# Mutating a minibinder against a DOT1 domain-containing protein

Target, a DOT1 domain-containing protein: MSTATSVVSRASEVKCDHDLHAFLCGLEADSSLFEPEQLRERLIALDDLDAGFGGFDSENSTRCADSRIHQRAKAIRTRLEAANADLYQSVRSDVVRDGQPRTLLQWLQDAASQNKSKSPLPGLGFDCRDELVSGVLQLREPSEPNLQRSPEMAPYQPTPVRHILHLIAATALAEDDVFVDLGSGLGHVPLLVSMVTGAESLGIEVQAAYIASARECAQSLHLSRVRFIPQDAREADLSSGTVFYLYSPFNGSILTDVLSALRMESRRRSIKICSLGPCTRTVANEAWLKASALPDTGRITVFDSQ

Starting binder: MLEELLELLERNGISLEDVIDFFEENGIPVEEMEDPFSFLTEDDVRFLLRQLKKTSSPTPEGIREFLKKLFWFVL

Co-folded model of the target and the binder:
């Protein structure tokens, strides 16, 4: 398997004062690095600065002893972060102003063309598009941990943007659909679906603090067709949904109950269920569902109700 | 790939011992452990590390949550 290892290996070998000086000189000399479309390269540079110079907020990185090289590293880190922030703010302003996410869609397409996969396996699916979307959404992580998480519930992890875009394409999700994320957490998926498709989008999430953060984001971006409901997914009103999404938000009896509720809806009308992660094995066993392709926990699987 | 991903974690303050301890705490014996990194890419690790760093500073609890997210398909 050929990987990005060779490029990363050279950057990650910055360990001694001579190597750190050469690394900084390279960053300082590369004016193209600050062009908006160089997000991936800036993110890698920032990672390598953190690793090489003790990360100005990290305790476990190697530190440079020369205070002058440290100041240079801090200065270029600030410039790189400012370039990223400017990009994120530009995209945010377009989302708010136009109601049309053309700039976001263009950036997602451009980033996809630059992130050619070298692995036959997709991995979890994260790439620089996830950092772009994170910078645009600016979701506030709640400071309080979940006090009582059921053993059947997973910790929140955002769905990689690549998978969300695949879900949209595979379902032909359109403005007249109603997308329902069952276990939406901070709301990355319903927010992105709303921005990309304009479809009505619902996030069902039991944790009130996550709901508060998601609602704040939707308000700041003027996304009037996304809603977040603080509710147990087993109790949610599923009657308006056309496309339902499960990113392994729960297992065991909770998943069984949610699938039973979806089956009841399927008796009245056709629905689509999309899954990602381990829950796909359970969803694939439902006799009332037919997968559009061979189910795979590492990829979005789309199921049509029978 | 394993060595490169472990080096990336180590440079970010997450040691091989942290990874071994995580699997042992989750009932996966070290001596029976297959390469748990075989399904991960460097981009996966970099993204999740950036997310960890945004939560002020990596504490032992934060590292355990990071590893849980990284390896949750293995668990």
């Amino acid at each position: 398997m050929s990987t990005a290892t060779s490029v990363v290996s050279r950057a990650s070998e910055v360990k001694c004062d001579h190597d750190l000086h050469a690394f900084l000189c390279g960053l300082e000399a590369d004016s193209s690095l600050f062009e908006p479309e160089q997000l991936r390269e800036r993110l890698i540079a920032l990672d390598d600065l953190d690793a090489g110079f003790g990360g100005f907020d990290s305790e476990n990185s190697t530190r440079c002893a020369d205070s002058r090289i440290h100041q240079r590293a801090k200065a270029i880190r600030t410039r790189l972060e400012a370039a990223n922030a400017d990009l994120y703010q530009s995209v945010r302003s377009d989302v708010v102003r136009d109601g049309q996410p053309r700039t976001l869609l263009q950036w997602l397409q451009d980033a996809a063309s630059q992130n050619k996969s070298k692995s036959p396996l997709p991995g979890l699916g994260f790439d620089c598009r996830d950092e772009l979307v994170s910078g645009v959404l600016q979701l506030r992580e709640p400071s309080e941990p979940n006090l009582q998480r059921s053993p059947e519930m997973a910790p929140y992890q955002p769905t990689p943007v690549r998978h969300i875009l695949h879900l949209i394409a595979a379902t032909a999700l359109a403005e007249d659909d109603v997308f329902v994320d069952l276990g939406s957490g901070l709301g990355h998926v319903p927010l992105l679906v709303s921005m990309v498709t304009g479809a009505e989008s619902l996030g069902i999430e039991v944790q009130a603090a996550y709901i508060a953060s998601a609602r704040e984001c939707a308000q700041s971006l003027h996304l009037s067709r996304v809603r977040f409901i603080p509710q147990d997914a087993r109790e949610a009103d599923l009657s308006s949904g056309t496309v339902f999404y499960l990113y392994s938000p729960f297992n065991g009896s909770i998943l069984t109950d949610v699938l039973s509720a979806l089956r009841m809806e399927s008796r009245r009308r056709s629905i689509k269920i999309c899954s990602l992660g381990p829950c796909t094995r359970t969803v694939a066993n439902e006799a009332w569902l037919k997968a559009s392709a061979l189910p795979d926990t590492g990829r979005i699987t789309v199921f049509d109700s029978q | 790939m394993l060595e490169e991903l472990l080096e990336l974690l180590e440079r970010n303050g997450i040691s091989l011992e942290d990874v071994i301890d995580f699997f042992e705490e989750n009932g996966i014996p070290v001596e029976e452990m297959e390469d748990p990194f075989s399904f991960l890419t460097e981009d996966d690790v970099r993204f999740l590390l950036r997310q960890l760093k945004k939560t002020s500073s990596p504490t032992p609890e934060g590292i355990r949550e990071f590893l849980k997210k990284l390896f949750w398909f293995v668990l």

All structures and effects here are computed, not measured, and come from comparing predicted interfaces.

## Variant 1

Binder F47, in helix 3, rests against target F126, D130 and E131; E42 has no steady partner, and K68 grazes target P155. What does E42→Q + F47→M + K68→L do?

Prediction: The effect is negative. M47 keeps the same neighbours and L68 meets P155, but the binder shifts and its R46 loses a salt bridge to target D48, a possible cause.

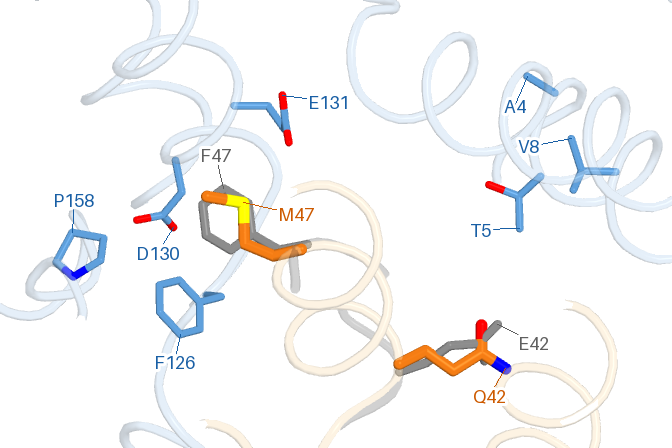
F47→M and E42→Q, with target F126, D130 and E131; old side chains are gray, new ones orange and target residues blue. Only one of the repeated predictions is pictured each time, with dashes for its possible hydrogen bonds; the text follows the consensus of the predictions, so the two can differ.

## Variant 2

Binder R11 lies against target A51, while G13 has no lasting contact. How does R11→T + G13→N + F47→L fare?

Prediction: The effect is strongly negative. T11 loses A51, L47 reaches only target F126, and binder K53 loses its salt bridge to target D50. Leucine may cover this patch poorly.

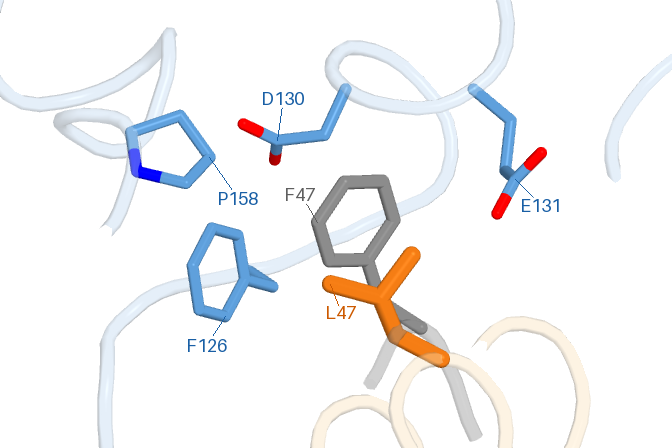
F47→L beside target F126, D130 and E131.

## Variant 3

Binder loop residue T41 brushes target P122 and G123; E32 has no steady partner. What follows from E32→S + T41→S + F47→Y?

Prediction: The effect is neutral, so the start remains the running best. Despite a shifted pose, Y47 keeps phenylalanine's neighbours, suggesting room for the hydroxyl.

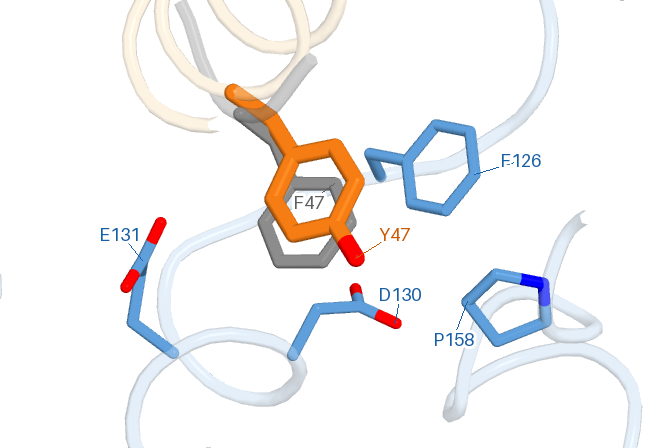
F47→Y with target F126, D130 and E131.

## Variant 4

Binder F39, in a loop, leans on target L124; E7 makes no steady contact. What about E7→R + F39→Y + F47→Y?

Prediction: The effect is positive, and this becomes the running best. The pose shifts, and Y39 keeps L124 while adding packing and a backbone-to-backbone hydrogen bond with target G123. That closer fit may explain the gain, though no mutation is isolated.

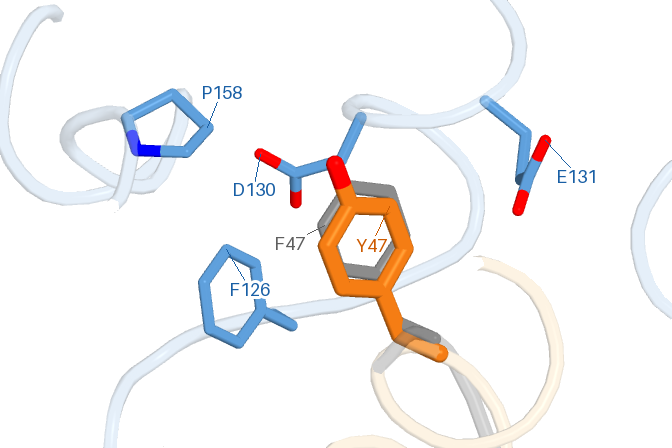
F47→Y near target F126, D130, E131 and P158.

## Variant 5

Binder Y39 holds target G123 and L124, and Y47 covers target F126, D130 and E131. R50 touches target L43 and forms salt bridges with target D47 and E131. How does Y39→L + Y47→L + R50→K compare?

Prediction: The effect is strongly negative, and the binder cannot be placed reliably. Lysine keeps the charge but lacks arginine's broad hydrogen-bonding tip; that, or losing the rings, could be responsible.

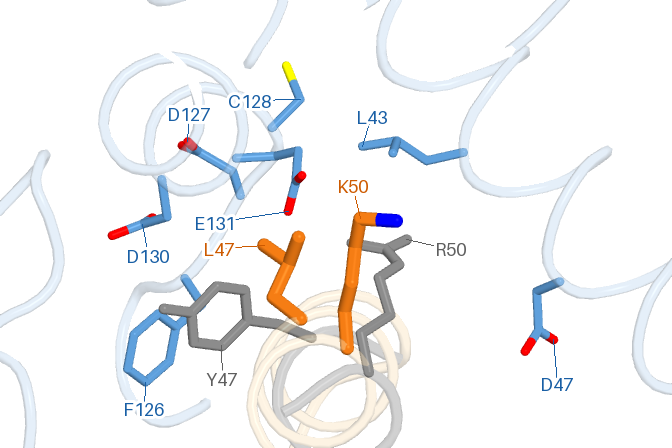
Y47→L and R50→K, with target D47, F126 and E131.

## Variant 6

Binder N12 skims target D50, P58 has no steady partner, and Y39 lies along target G123 and L124. What does N12→S + Y39→N + P58→M change?

Prediction: A negative effect results. N39 only grazes G123, and in the shifted pose binder F73 also leaves L124. Reduced cover of this hydrophobic residue is a likely cost.

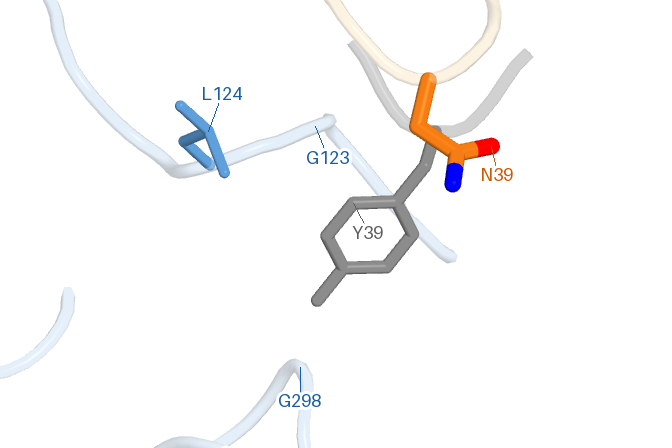
Y39→N beside target G123 and L124.

## Variant 7

Binder L48 started out against target F126, while Y39 meets target G123 and L124 and R50 bridges target D47 and E131. What comes of Y39→P + L48→Q + R50→A?

Prediction: The effect is strongly negative. P39 and A50 make only glancing contact. New hydrogen bonds, from Q48 to target Q157 and binder Q51 to E131, apparently cannot replace the lost ring and arginine.

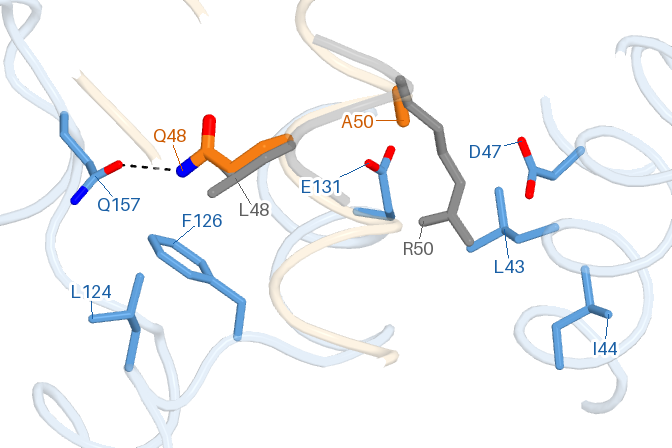
R50→A and L48→Q, with target D47, F126, E131 and Q157.

## Variant 8

Binder R11 now pairs with target D48, L40 touches target L124, and Y47 sits on target F126, D130 and E131. How does R11→D + L40→I + Y47→N do?

Prediction: The effect is neutral, and the running best stands. The binder shifts, losing R11's salt bridge, L40's packing and Y39's backbone bond. N47 keeps F126 and hydrogen-bonds to E131, which may compensate, so a ring at 47 seems dispensable.

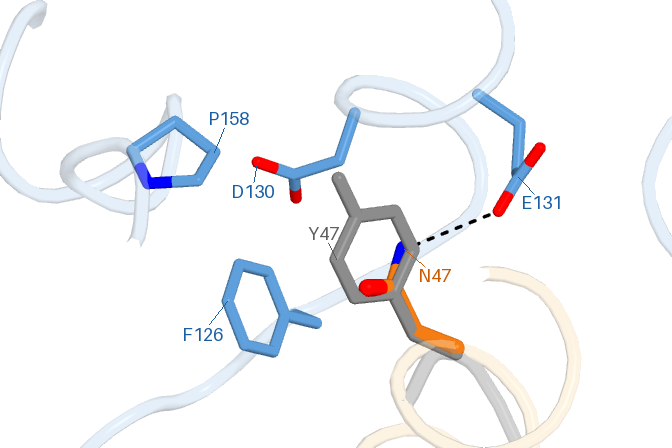
Y47→N beside target F126, D130 and E131.

## Variant 9

Binder T55 and S56, in a loop, and K68, in helix 4, have no steady target partners. What does T55→A + S56→G + K68→R do?

Prediction: The effect is positive, making this the running best. The new residues also lack steady partners, so contacts do not explain the gain.

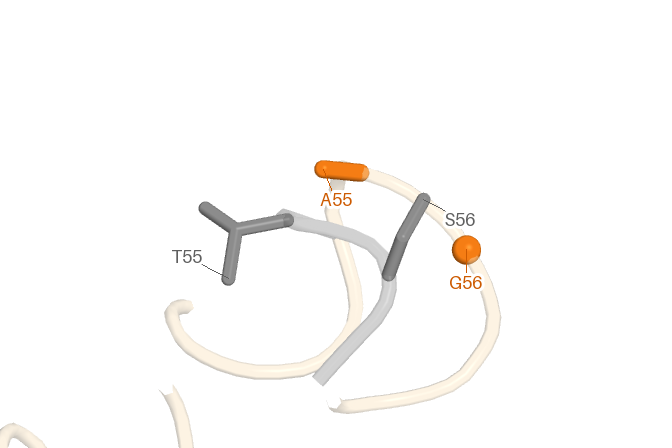
T55→A and S56→G, with no target residue close enough to draw.

## Variant 10

Binder D43 forms a salt bridge with target R40 and touches target D127. E65 rests on target P155, and E3 has no lasting contact. What follows from E3→V + D43→L + E65→Y?

Prediction: The predicted effect is strongly negative. Y65 keeps P155 and hydrogen-bonds to the backbone of target Y156, but L43 cannot pair with R40, and binder R50 loses some packing as the pose shifts. The missing salt bridge plausibly outweighs the new bond.

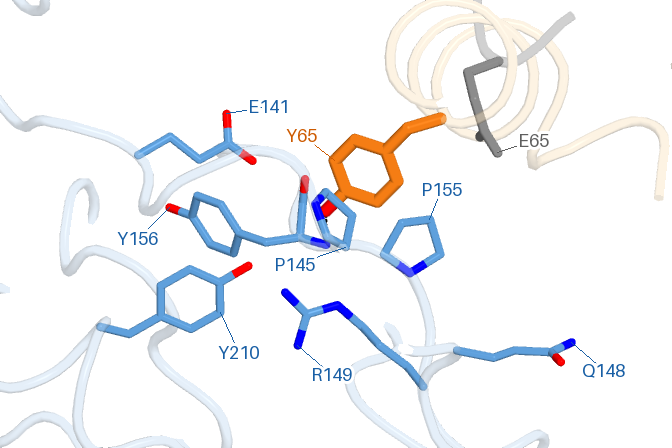
E65→Y near target P155 and Y156.

## Variant 11

Binder R46 touches target I44 and pairs with target D47 and D48. L48 now only brushes target L124, F126 and Q157; R7 has no steady partner. How does R7→Y + R46→D + L48→W fare?

Prediction: The effect is strongly negative. W48 presses on L124 and Q157, but D46 loses its partners, probably repelled by the aspartates. The shifted binder also loses R50's salt bridge to target E131 and Y39's backbone bond.

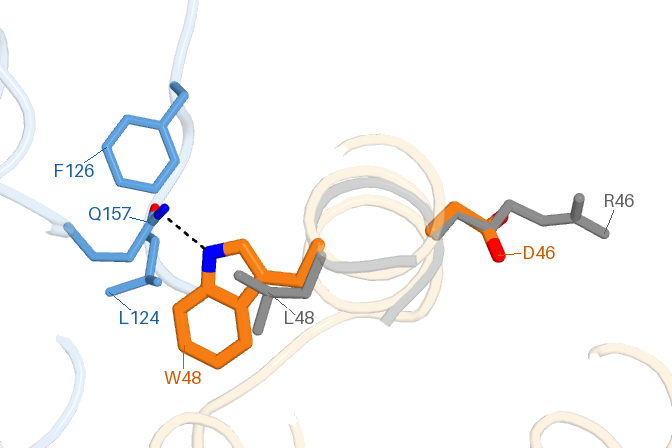
L48→W and R46→D with target L124, F126 and Q157, the old binder laid onto the new pose.

## Variant 12

Binder T41 rests on target P122 and E65 on target P155, while L48 skims target F126 and its neighbours. What about T41→I + L48→M + E65→P?

Prediction: The effect comes out negative. M48 settles against F126, but I41 and P65 only graze their partners in a shifted pose. Proline may also disturb helix 4.

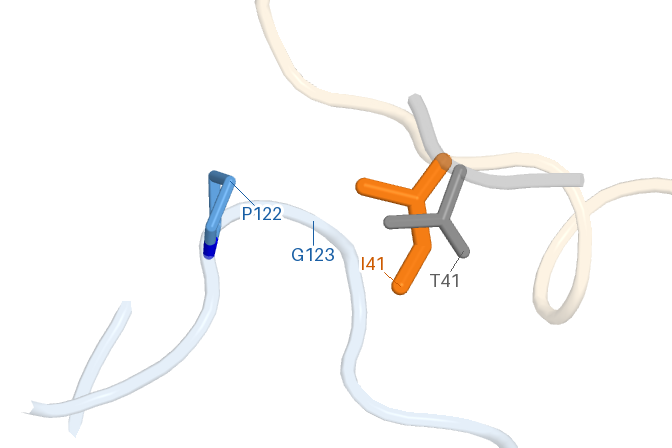
T41→I beside target P122 and G123.

## Variant 13

Binder D44 lies against target G123 and L124 and hydrogen-bonds to the backbone of L124, G125 and F126. E65 touches target P155; I20 has no steady partner. What does I20→V + D44→Y + E65→K change?

Prediction: The effect is strongly negative. Y44 packs along the loop with a backbone bond to F126, but the aspartate's network disappears, as does Y39's backbone bond, and K65 leaves P155. A compact carboxylate probably suits these backbone amides better than a ring.

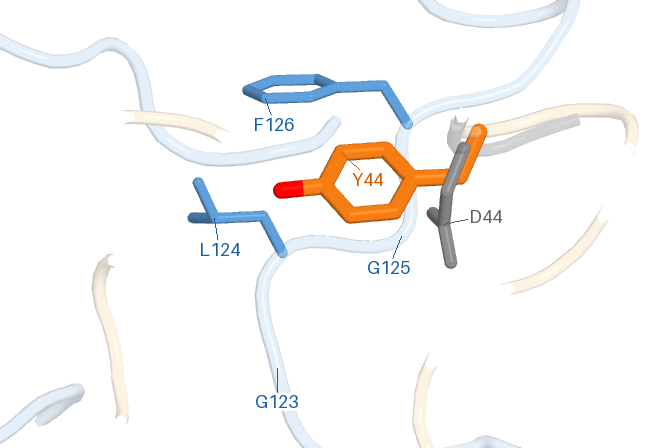
D44→Y against target G123, L124, G125 and F126.

## Variant 14

Binder E10 touches target S12, E3 has no lasting contact, and R50 pairs with target D47 and E131. How does E3→L + E10→R + R50→E compare?

Prediction: The effect is strongly negative, with no reliable placement of the binder. Glutamate between the target's acidic side chains would be expected to repel them, though the other mutations may contribute.

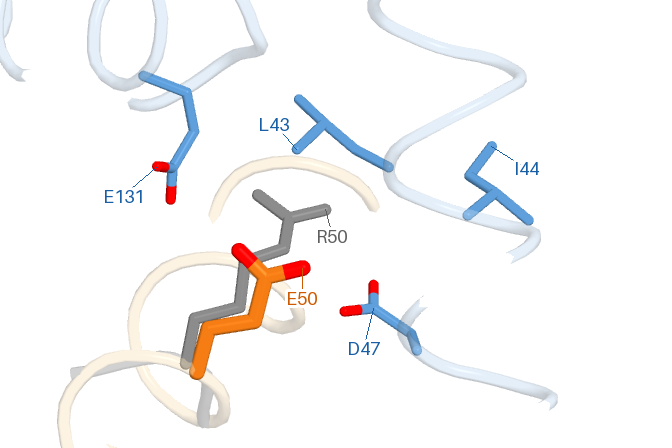
R50→E with target L43, I44, D47 and E131, the variant laid onto the earlier design's pose.

## What the predictions favor

The best design is variant 9, carrying E7→R + F39→Y + F47→Y + T55→A + S56→G + K68→R. Its interface is confidently modelled and predicted to improve on the start.

Final binder: MLEELLRLLERNGISLEDVIDFFEENGIPVEEMEDPFSYLTEDDVRYLLRQLKKAGSPTPEGIREFLRKLFWFVL

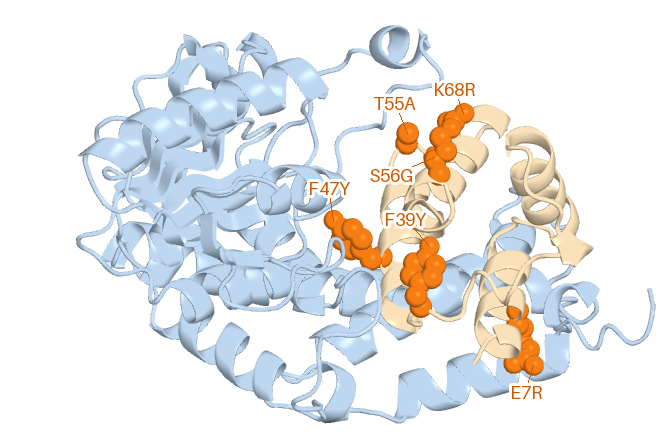
The final complex, target pale blue and binder pale orange, with side chains that differ from the start as orange spheres.

Mutations always came in groups, so preferences at single positions are inferences. In helix 3, the predictions favor arginine at binder 46 and 50, facing target D47, D48 and E131. They favor aspartate at 43, opposite target R40, and at 44, against the backbone of target L124 to F126.

An aromatic residue at binder 39, preferably tyrosine, suits target G123 and L124, with binder W72 and F73 also covering L124. At 47, tyrosine, phenylalanine or asparagine appears acceptable beside target F126 and E131.

The predictions disfavor acids at binder 46 and 50, lysine or alanine at 50, hydrophobic replacements at 43 and 44, losing the ring at 39, and leucine or methionine at 47. Every variant replacing binder L48 or E65 also fares worse, so both are best kept.